The target is the GST C-terminal domain of glutathione S-transferase T2 from Arabidopsis thaliana.

Target sequence: DLSKRAKIHSVLDWHHTNLRPGASGYVLNSVLAPALGLPLNPKAAAEAENILTNSLSTLETFWLKGSAKFLLGGKQPSIADLSLVCELMQLQVLDDKDRLRLLSPHKKVEQWIESTRKATMPHSDEVHEVLFRAKDRF

Starting minibinder: ESEALEELIEEFMRAIAGDEEIQEFLEALQEKAKSKDDDDDEEVIYLILLLFFPEYELISKVFS

In silico complex, binder last:
């Protein structure tokens, strides 16, 4: 119990200092800034991609190591799983080729995203509808 | 509306405290929304900000 709470805090801290700057940073600089006519920052986009790629590797090899379906080893996702999956779902606004390029090297991450989506249906689809609506606008 | 958009941005900025690049981007969005140079821009900005709050909604729906 205390061990699980400590792990949740560690994952959320890692999320905010690693995964979010990578995933959100890439989406902001690659899709949103151009779509809104904001100043382009190719160095920031490249840096965010590097952070994202490193974060995906860490997620797959460290946070998701072993045979457990979810981060805390249970049969159900925790807040930590939902937090990280929602961050990665933002990649849905990328064109399909770019998203597949970034995610396809990380099969355990892809499997984990799908497992978490299924475990949280129908809420997952309801909440993420906005991403598909946003993609249609771009 | 403009007030709801500002509240959404502020809540998101509190959630991402410590990420200066995202905070700067959101501040630029706030300034663009205030200018009201184009109503279509406001709708696009609002829709984009909703992309950053699925985490809160999902956790709330699953663990309410």
């Amino acid at each position: 119990d205390l061990s699980k709470r400590a792990k949740i805090h560690s994952v959320l801290d890692w999320h905010h200092t690693n995964l979010r700057p990578g995933a959100s940073g890439y989406v902001l600089n690659s899709v949103l800034a151009p779509a809104l006519g904001l100043p382009l920052n190719p160095k920031a986009a490249a840096e965010a991609e590097n952070i994202l790629t490193n974060s995906l590797s860490t997620l797959e090899t460290f946070w998701l190591k072993g045979s457990a379906k979810f981060l805390l080893g249970g049969k159900q996702p925790s807040i930590a799983d939902l937090s990280l999956v929602c961050e990665l779902m933002q990649l849905q606004v990328l064109d399909d080729k770019d998203r597949l390029r970034l995610l396809s090297p990380h099969k355990k991450v892809e499997q984990w995203i799908e497992s978490t989506r299924k475990a949280t249906m129908p809420h997952s689809d309801e909440v993420h509808e906005v991403l598909f609506r946003a993609k249609d606008r771009f | 509306e403009s007030e709801a958009l500002e509240e959404l941005i502020e809540e998101f900025m509190r959630a991402i405290a410590g990420d200066e690049e995202i905070q700067e981007f959101l501040e630029a969005l706030q300034e663009k929304a205030k200018s009201k140079d184009d109503d279509d821009d406001e709708e696009v900005i609002y829709l984009i900000l909703l992309l950053f709050f699925p985490e809160y909604e999902l956790i709330s729906k699953v663990f309410s």

Every structure and binding effect described here was predicted by computation, not measured.

## Step 1: Ile16Tyr/Glu21Pro

Ile16 lay in the binder's first helix and Glu21 in its second. Neither had assignable contacts, because the starting design could not be placed reliably on the target.

Computed binding went up, and this design became the running best. It now had a defined pose, although Tyr16 only grazed target Arg20 and Pro21 only grazed target Leu28. Such faint contacts do not explain the gain.

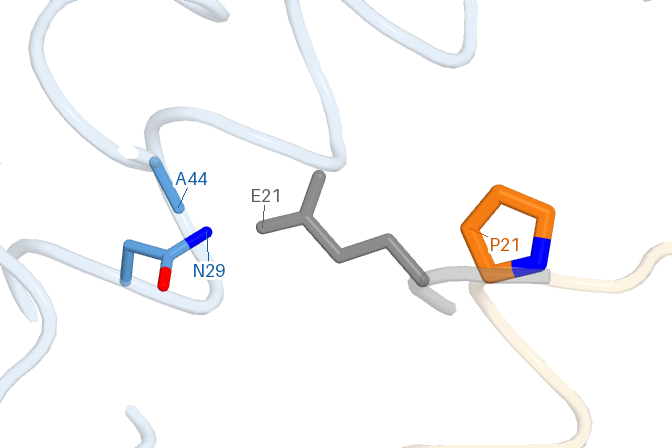
Glu21Pro near target Asn29 and Ala44, with the old side chain in gray, the new one in orange and target residues in blue. Throughout, dashed lines are the polar contacts of just the one model drawn; the text goes by what most predictions agree on, which may be fewer bonds.

## Step 2: Ala28Trp/Leu51Trp/Phe63Lys

Ala28, in the second helix, brushed target Leu38. In the third helix, Leu51 nestled among target Leu32, Val93, Val130 and Leu131, while Phe63 rested on target Ser78, Ile79 and Leu82.

Computed binding went down sharply, and no reliable pose remained. Tryptophan may have been too bulky at position 51, and lysine put a charge against a largely nonpolar patch.

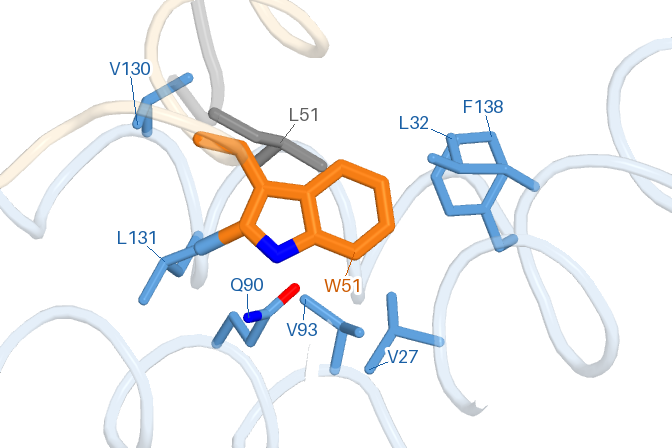
Leu51Trp among target Leu32, Val93, Val130 and Leu131.

## Step 3: Leu58Phe/Val62Tyr/Phe63Met

These swaps clustered late in the third helix. Leu58 touched target Leu82, Cys86, His123, Ser124 and Val127. Val62 touched target Leu82, Thr120 and His123, with Phe63 also on Leu82.

The trio sent computed binding down and left the pose uncertain. A rigid ring may fit poorly in the enclosed site at position 58, though no swap was tested alone.

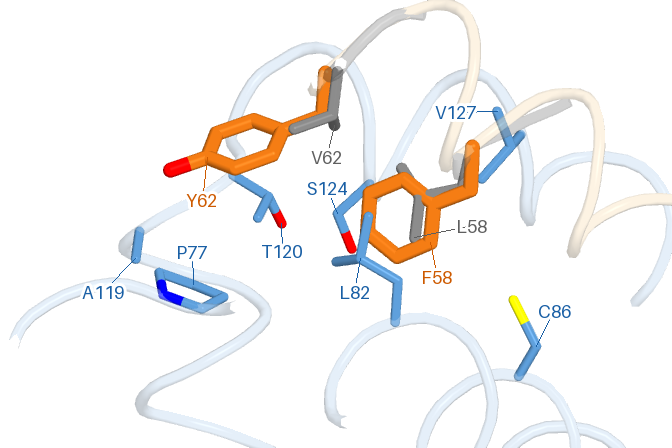
Leu58Phe and Val62Tyr near target Leu82, Cys86, Thr120 and Val127.

## Step 4: Leu50Lys/Glu55Gln

Midway along the third helix, Leu50 leaned on target Val130. Glu55 formed a salt bridge with target Arg20, hydrogen-bonded to Ser83 and lay against Cys86, despite the like charge of target Glu87 nearby.

Computed binding went down, with no dependable placement. Glutamine keeps glutamate's shape but cannot form a salt bridge, and lysine is a poorer partner for valine. Either could have mattered.

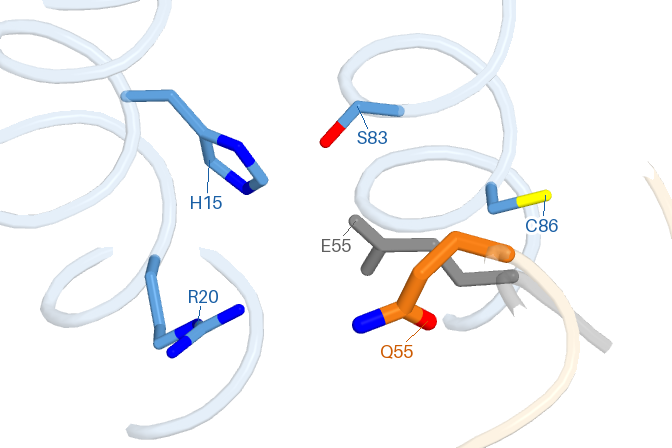
Glu55Gln beside target His15, Arg20, Ser83 and Cys86.

## Step 5: Leu51Glu/Leu58Glu/Val62Leu

All three positions lined the third helix's nonpolar face: Leu51 by target Val93 and Leu131, Leu58 by target Cys86 and Val127, and Val62 by target Leu82.

Down went computed binding, by a wide margin, and the pose was lost. Burying carboxylates strips away their water, a cost these greasy surroundings probably could not repay.

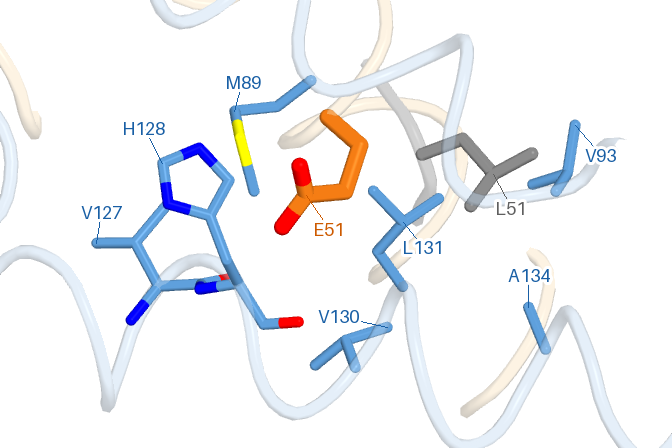
Leu51Glu surrounded by target Val93, Val127, Val130 and Leu131.

## Step 6: Val44Trp/Leu58Asn

Early in the third helix, Val44 touched target Leu36 and Phe138. Leu58 still filled the space between target Leu82, Cys86 and Val127.

Computed binding went down steeply, and the binder had no settled position. Asparagine is near leucine in size but polar, so it probably suited that site badly. The large indole at position 44 may have added crowding.

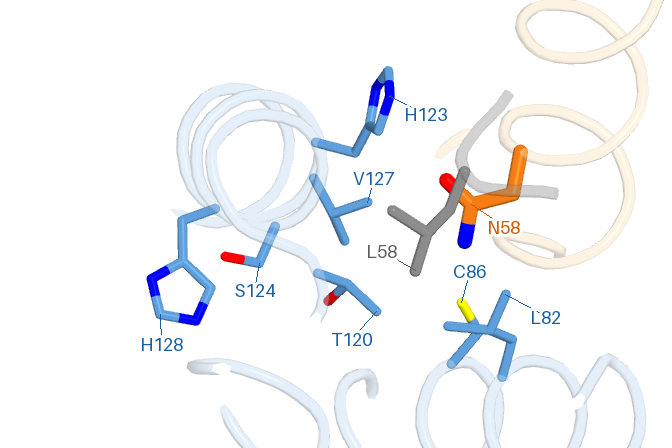
Leu58Asn amid target Leu82, Cys86, His123 and Val127.

## Step 7: Asp19Tyr/Val62Tyr

Asp19, in the loop after the first helix, made only glancing contact with target Arg20. Val62 sat against target Leu82, Thr120 and His123.

With this pair computed binding went up, giving a new running best. Tyr19 lay on target Pro21, and Tyr62 reached target Pro77 while keeping Leu82 and Thr120. Aromatic rings pack well against proline, which may explain the gain. Binder Ala15 and Tyr16 also acquired hydrogen bonds, to target Arg20 and Ser24 respectively, although some contacts with target Leu36 disappeared. Tyr62 was therefore tolerable, pointing suspicion at its companions in step 3.

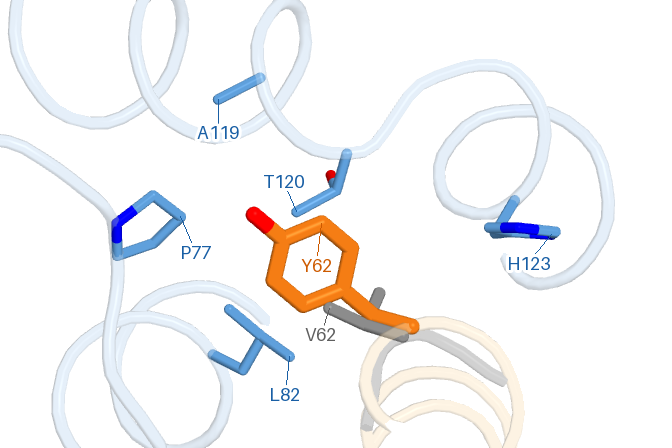
Val62Tyr next to target Pro77, Leu82, Thr120 and His123.

## Step 8: Lys61Phe/Tyr62Phe

Near the third helix's end, Lys61 lay along target His123 and formed a salt bridge with Glu126. Tyr62 covered target Pro77, Leu82 and Thr120.

Computed binding went down. Phe61 kept target His123 but lost the salt bridge, and Phe62 traded target Pro77 for His123. The hydrogen bonds from Ala15 and Tyr16 vanished too. Making this edge more hydrophobic apparently cost more than it returned.

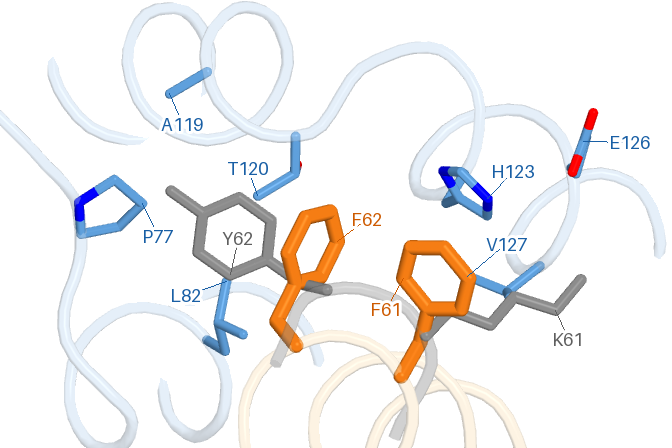
Tyr62Phe and Lys61Phe near target Pro77, Leu82, His123 and Glu126.

## Step 9: Leu50Trp/Ile59Trp

In the third helix, Leu50 touched target Val130, and Ile59 touched target Ile79 and Leu82.

The two tryptophans took computed binding far down, leaving no trustworthy pose. Where a helix already lies close to its partner, larger side chains can prop the surfaces apart, as may have happened here.

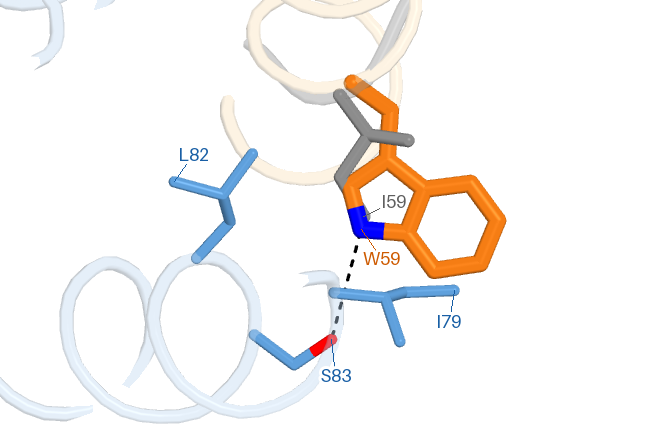
Ile59Trp against target Ile79, Leu82 and Ser83.

## Step 10: Glu43Asp/Tyr62Asp

At opposite ends of the third helix, Glu43 formed a salt bridge with target Arg137 and Tyr62 rested on target Pro77, Leu82 and Thr120.

Computed binding went down heavily, and the complex became ill-defined. Asp62 replaced a broad packing surface with a small charged group, the likelier cause. The shorter Asp43 may also have struggled to reach the arginine.

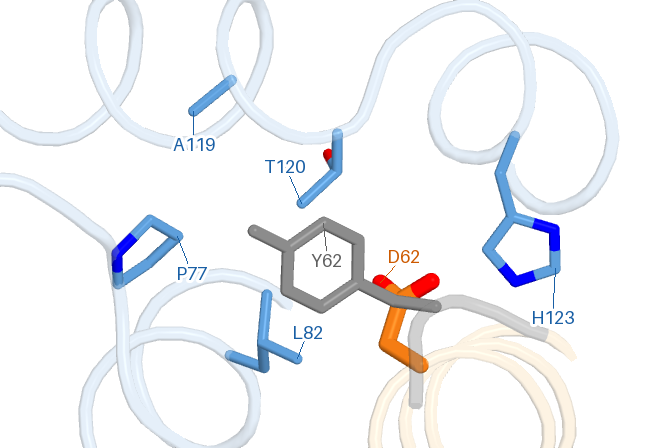
Tyr62Asp facing target Pro77, Leu82 and Thr120.

## Step 11: Val44Asp/Pro54Val/Leu58Met

Along the third helix, Val44 touched target Phe138, Pro54 touched target Val127 and His128, and Leu58 occupied its site between target Leu82 and Val127.

Computed binding went up, and all three swaps joined the running best. Asp44 added a salt bridge to target Arg137 while staying on Phe138. Val54 met target Cys86 and Val127, and removing proline may have regularized the helix. Met58 kept leucine's contacts and added target Thr120. Being both flexible and nonpolar, it plausibly fit where phenylalanine, glutamate and asparagine had not. The credit cannot be divided among the three.

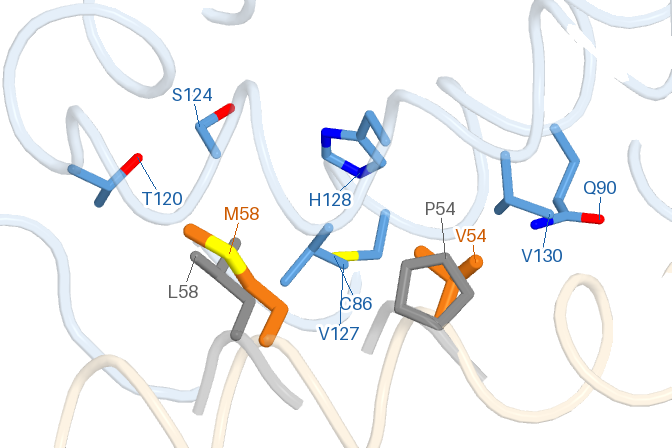
Leu58Met and Pro54Val near target Cys86, Thr120, Ser124 and Val127.

## Step 12: Glu57Ile/Lys61Ser

On one flank of the third helix, Glu57 touched target Val127, while Lys61 lay on target His123 and paired with Glu126.

These swaps brought computed binding down. Ile57 merely kept the Val127 contact, and Ser61 hydrogen-bonded to His123 but gave up the packing and salt bridge. Tyr62 also slipped off target Pro77. As in step 8, losing lysine's length and charge may have hurt.

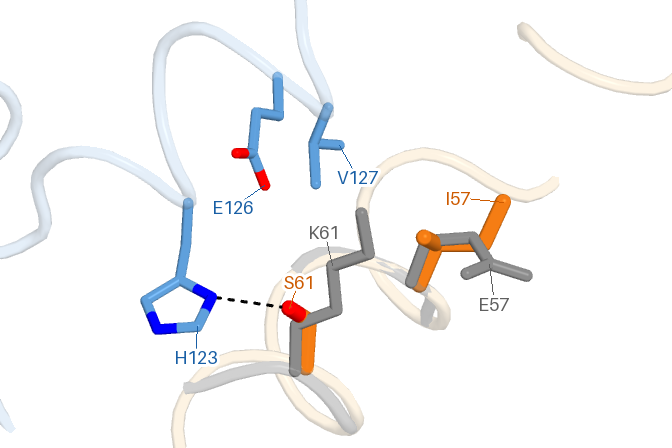
Lys61Ser and Glu57Ile beside target His123, Glu126 and Val127.

## Step 13: Leu29Ala/Leu47Ile/Leu51Val

Leu29, in the second helix, rested on target Leu36. In the third, Leu47 spanned target Val130, Arg133, Ala134, Arg137 and Phe138. Leu51 touched target Leu32, Val93, Val130, Leu131 and Ala134, with a backbone hydrogen bond to Gln90.

Computed binding went down. Ala29 hardly reached Leu36, Ile47 lost Val130 and Arg133, and Val51 kept only Leu131. Binder Ile48 picked up target Leu32, but the combined thinning of the packing may have been too much.

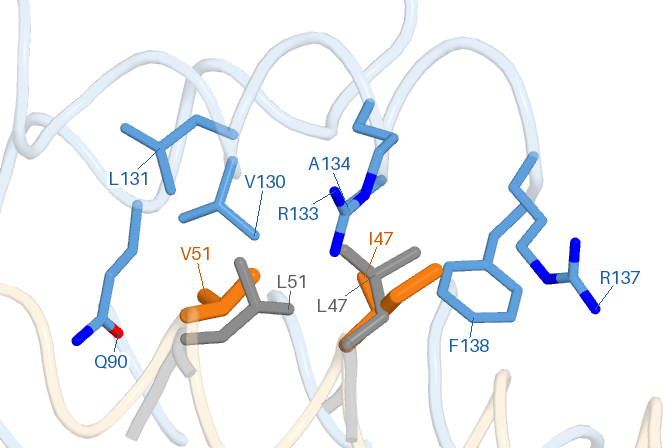
Leu51Val and Leu47Ile near target Val130, Leu131, Ala134 and Phe138.

## Step 14: Tyr19Phe/Leu29Ala/Phe63Met

The loop's Tyr19 now lay on target Pro21, Gly25 and Leu28 and hydrogen-bonded to Asn29. Leu29 touched target Leu36, and Phe63 covered target Ser78, Ile79 and Leu82.

The result was a move down in computed binding. Phe19, lacking the hydroxyl, only skimmed target Arg20. Ala29 again fell almost out of contact, and Met63 retained just Leu82. Each swap shed contacts, so each may have contributed.

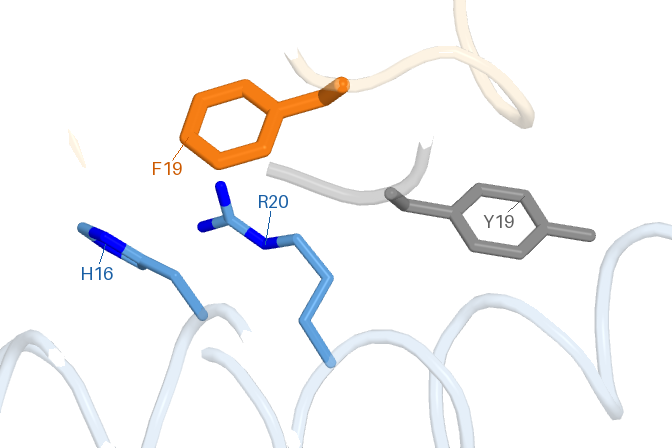
Tyr19Phe near target His16 and Arg20, with the old binder laid onto the new pose.

## Step 15: Phe12Leu/Gln30Glu/Leu51Val

Neither Phe12 in the first helix nor Gln30 in the second touched the target consistently. Leu51 remained in its nonpolar site by target Leu32, Val93 and Leu131.

Computed binding went up greatly, making this the running best. Leu12 and Glu30 had no lasting contacts either, and Val51 touched only target Leu131. However, binder Phe25 and Ile48 gained target Leu32, and Lys32 settled on target Leu36. The smaller valine may have let neighbors close in, but it also appeared in step 13, so context mattered. The other swaps could have acted through the binder's fold, and the contacts alone do not explain so large a gain.

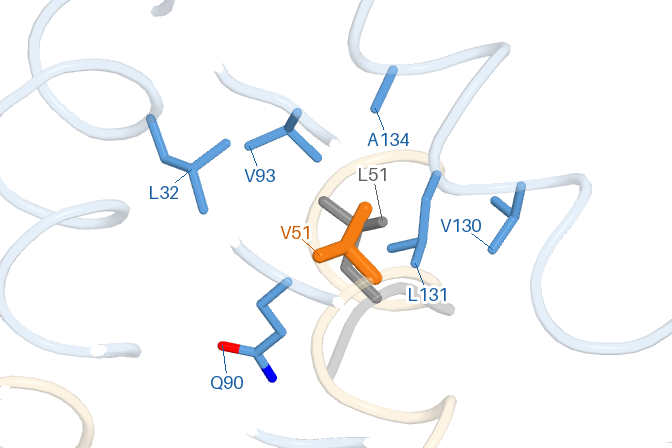
Leu51Val among target Leu32, Gln90, Val93 and Leu131.

## Step 16: Glu42Leu/Leu47Ile

Early in the third helix, Glu42 had no regular partner on the target, while Leu47 touched target Arg133, Ala134, Arg137 and Phe138.

Computed binding stayed about level, so the running best was kept. Leu42 made no lasting contact, and Ile47 lost Arg133 while binder Asp40 and Glu43 gained contacts with target Arg137. Isoleucine seemed acceptable here, leaving Leu29Ala the main suspect in step 13.

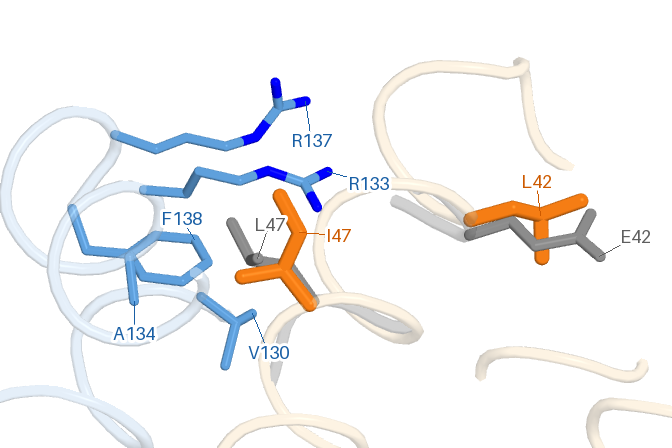
Leu47Ile and Glu42Leu near target Arg133, Ala134, Arg137 and Phe138.

## Step 17: Lys32Ile/Phe52Ala/Lys61Tyr

Lys32, in the second helix, lay on target Leu36 and hydrogen-bonded to its backbone. In the third helix, Phe52 touched target Leu32, and Lys61 touched target His123 and Val127.

Computed binding went a long way down, and no credible pose emerged. Isoleucine cannot make that side-chain hydrogen bond, alanine probably left a cavity, and position 61 again lost its charge.

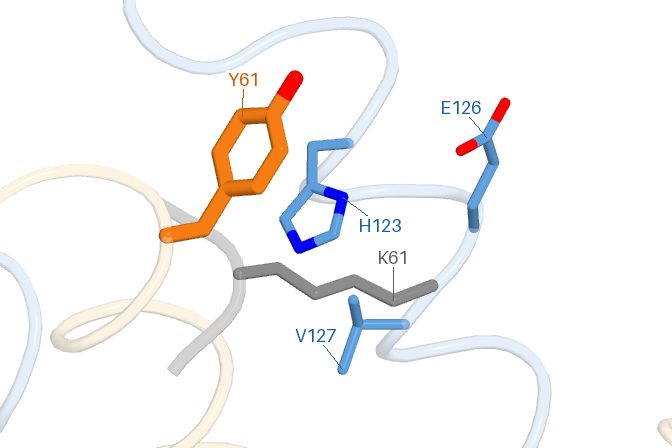
Lys61Tyr beside target His123, Glu126 and Val127.

## Step 18: Phe25Val/Phe52Leu/Glu55His

Phe25, in the second helix, spread over target Leu28, Leu32, Ala33 and Leu38. Phe52 also touched Leu32, and Glu55 held target Arg20 and Ser83.

This set drove computed binding down markedly. Val25 reached only Leu28 and Ala33, while Leu52 kept Leu32. His55 still touched target Cys86 but lost both the salt bridge and the hydrogen bond. Together with step 4, this suggested that the acid mattered, though the smaller residue at position 25 may share the blame.

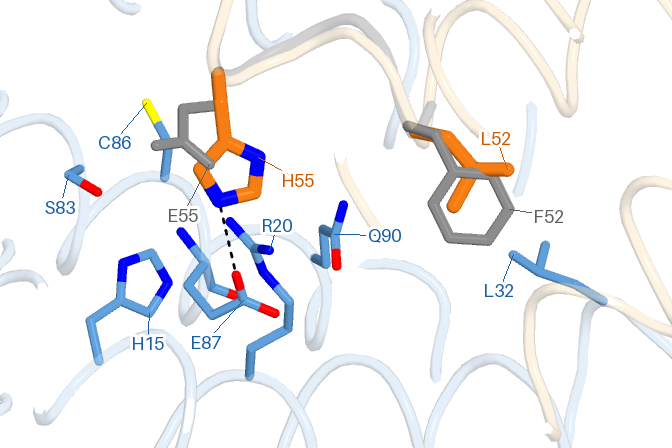
Glu55His and Phe52Leu near target Arg20, Leu32, Ser83 and Cys86.

## The best design and its lessons

The design from step 15 was best overall, carrying the swaps from steps 1, 7, 11 and 15. Its computed binding was far above the start's, and its interface was confidently predicted.

Final minibinder: ESEALEELIEELMRAYAGYEPIQEFLEALEEKAKSKDDDDDEEDIYLILLVFFVEYEMISKYFS

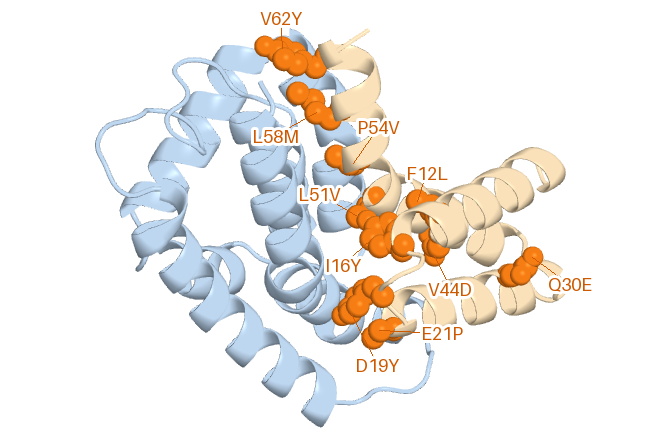
The whole final complex, with the target in pale blue, the binder in pale orange and side chains that differ from the start as orange spheres.

Although swaps were always tested in groups, the predictions favor a third helix with a snug nonpolar face. Binder positions 47, 48, 50, 51 and 54 suit modest aliphatic side chains against target Leu32 and the stretch from Val127 to Phe138. Flexible Met58 fits between target Leu82, Cys86 and Val127, with Ile59, Tyr62 and Phe63 gathered around Leu82. Binder Phe25, Leu29 and Phe52 appear to need their bulk near target Leu32 and Leu36, and tyrosines at 16 and 19 suit the region of target Arg20 and Pro21.

The favored charges are binder Glu55 facing target Arg20 and Ser83, Asp44 facing target Arg137, Lys32 at the backbone of target Leu36, and Lys61 beside target His123 and Glu126. The predictions argue against removing those charges, adding tryptophan along the third helix, or placing charged or small polar side chains at binder positions 51, 58, 62 and 63.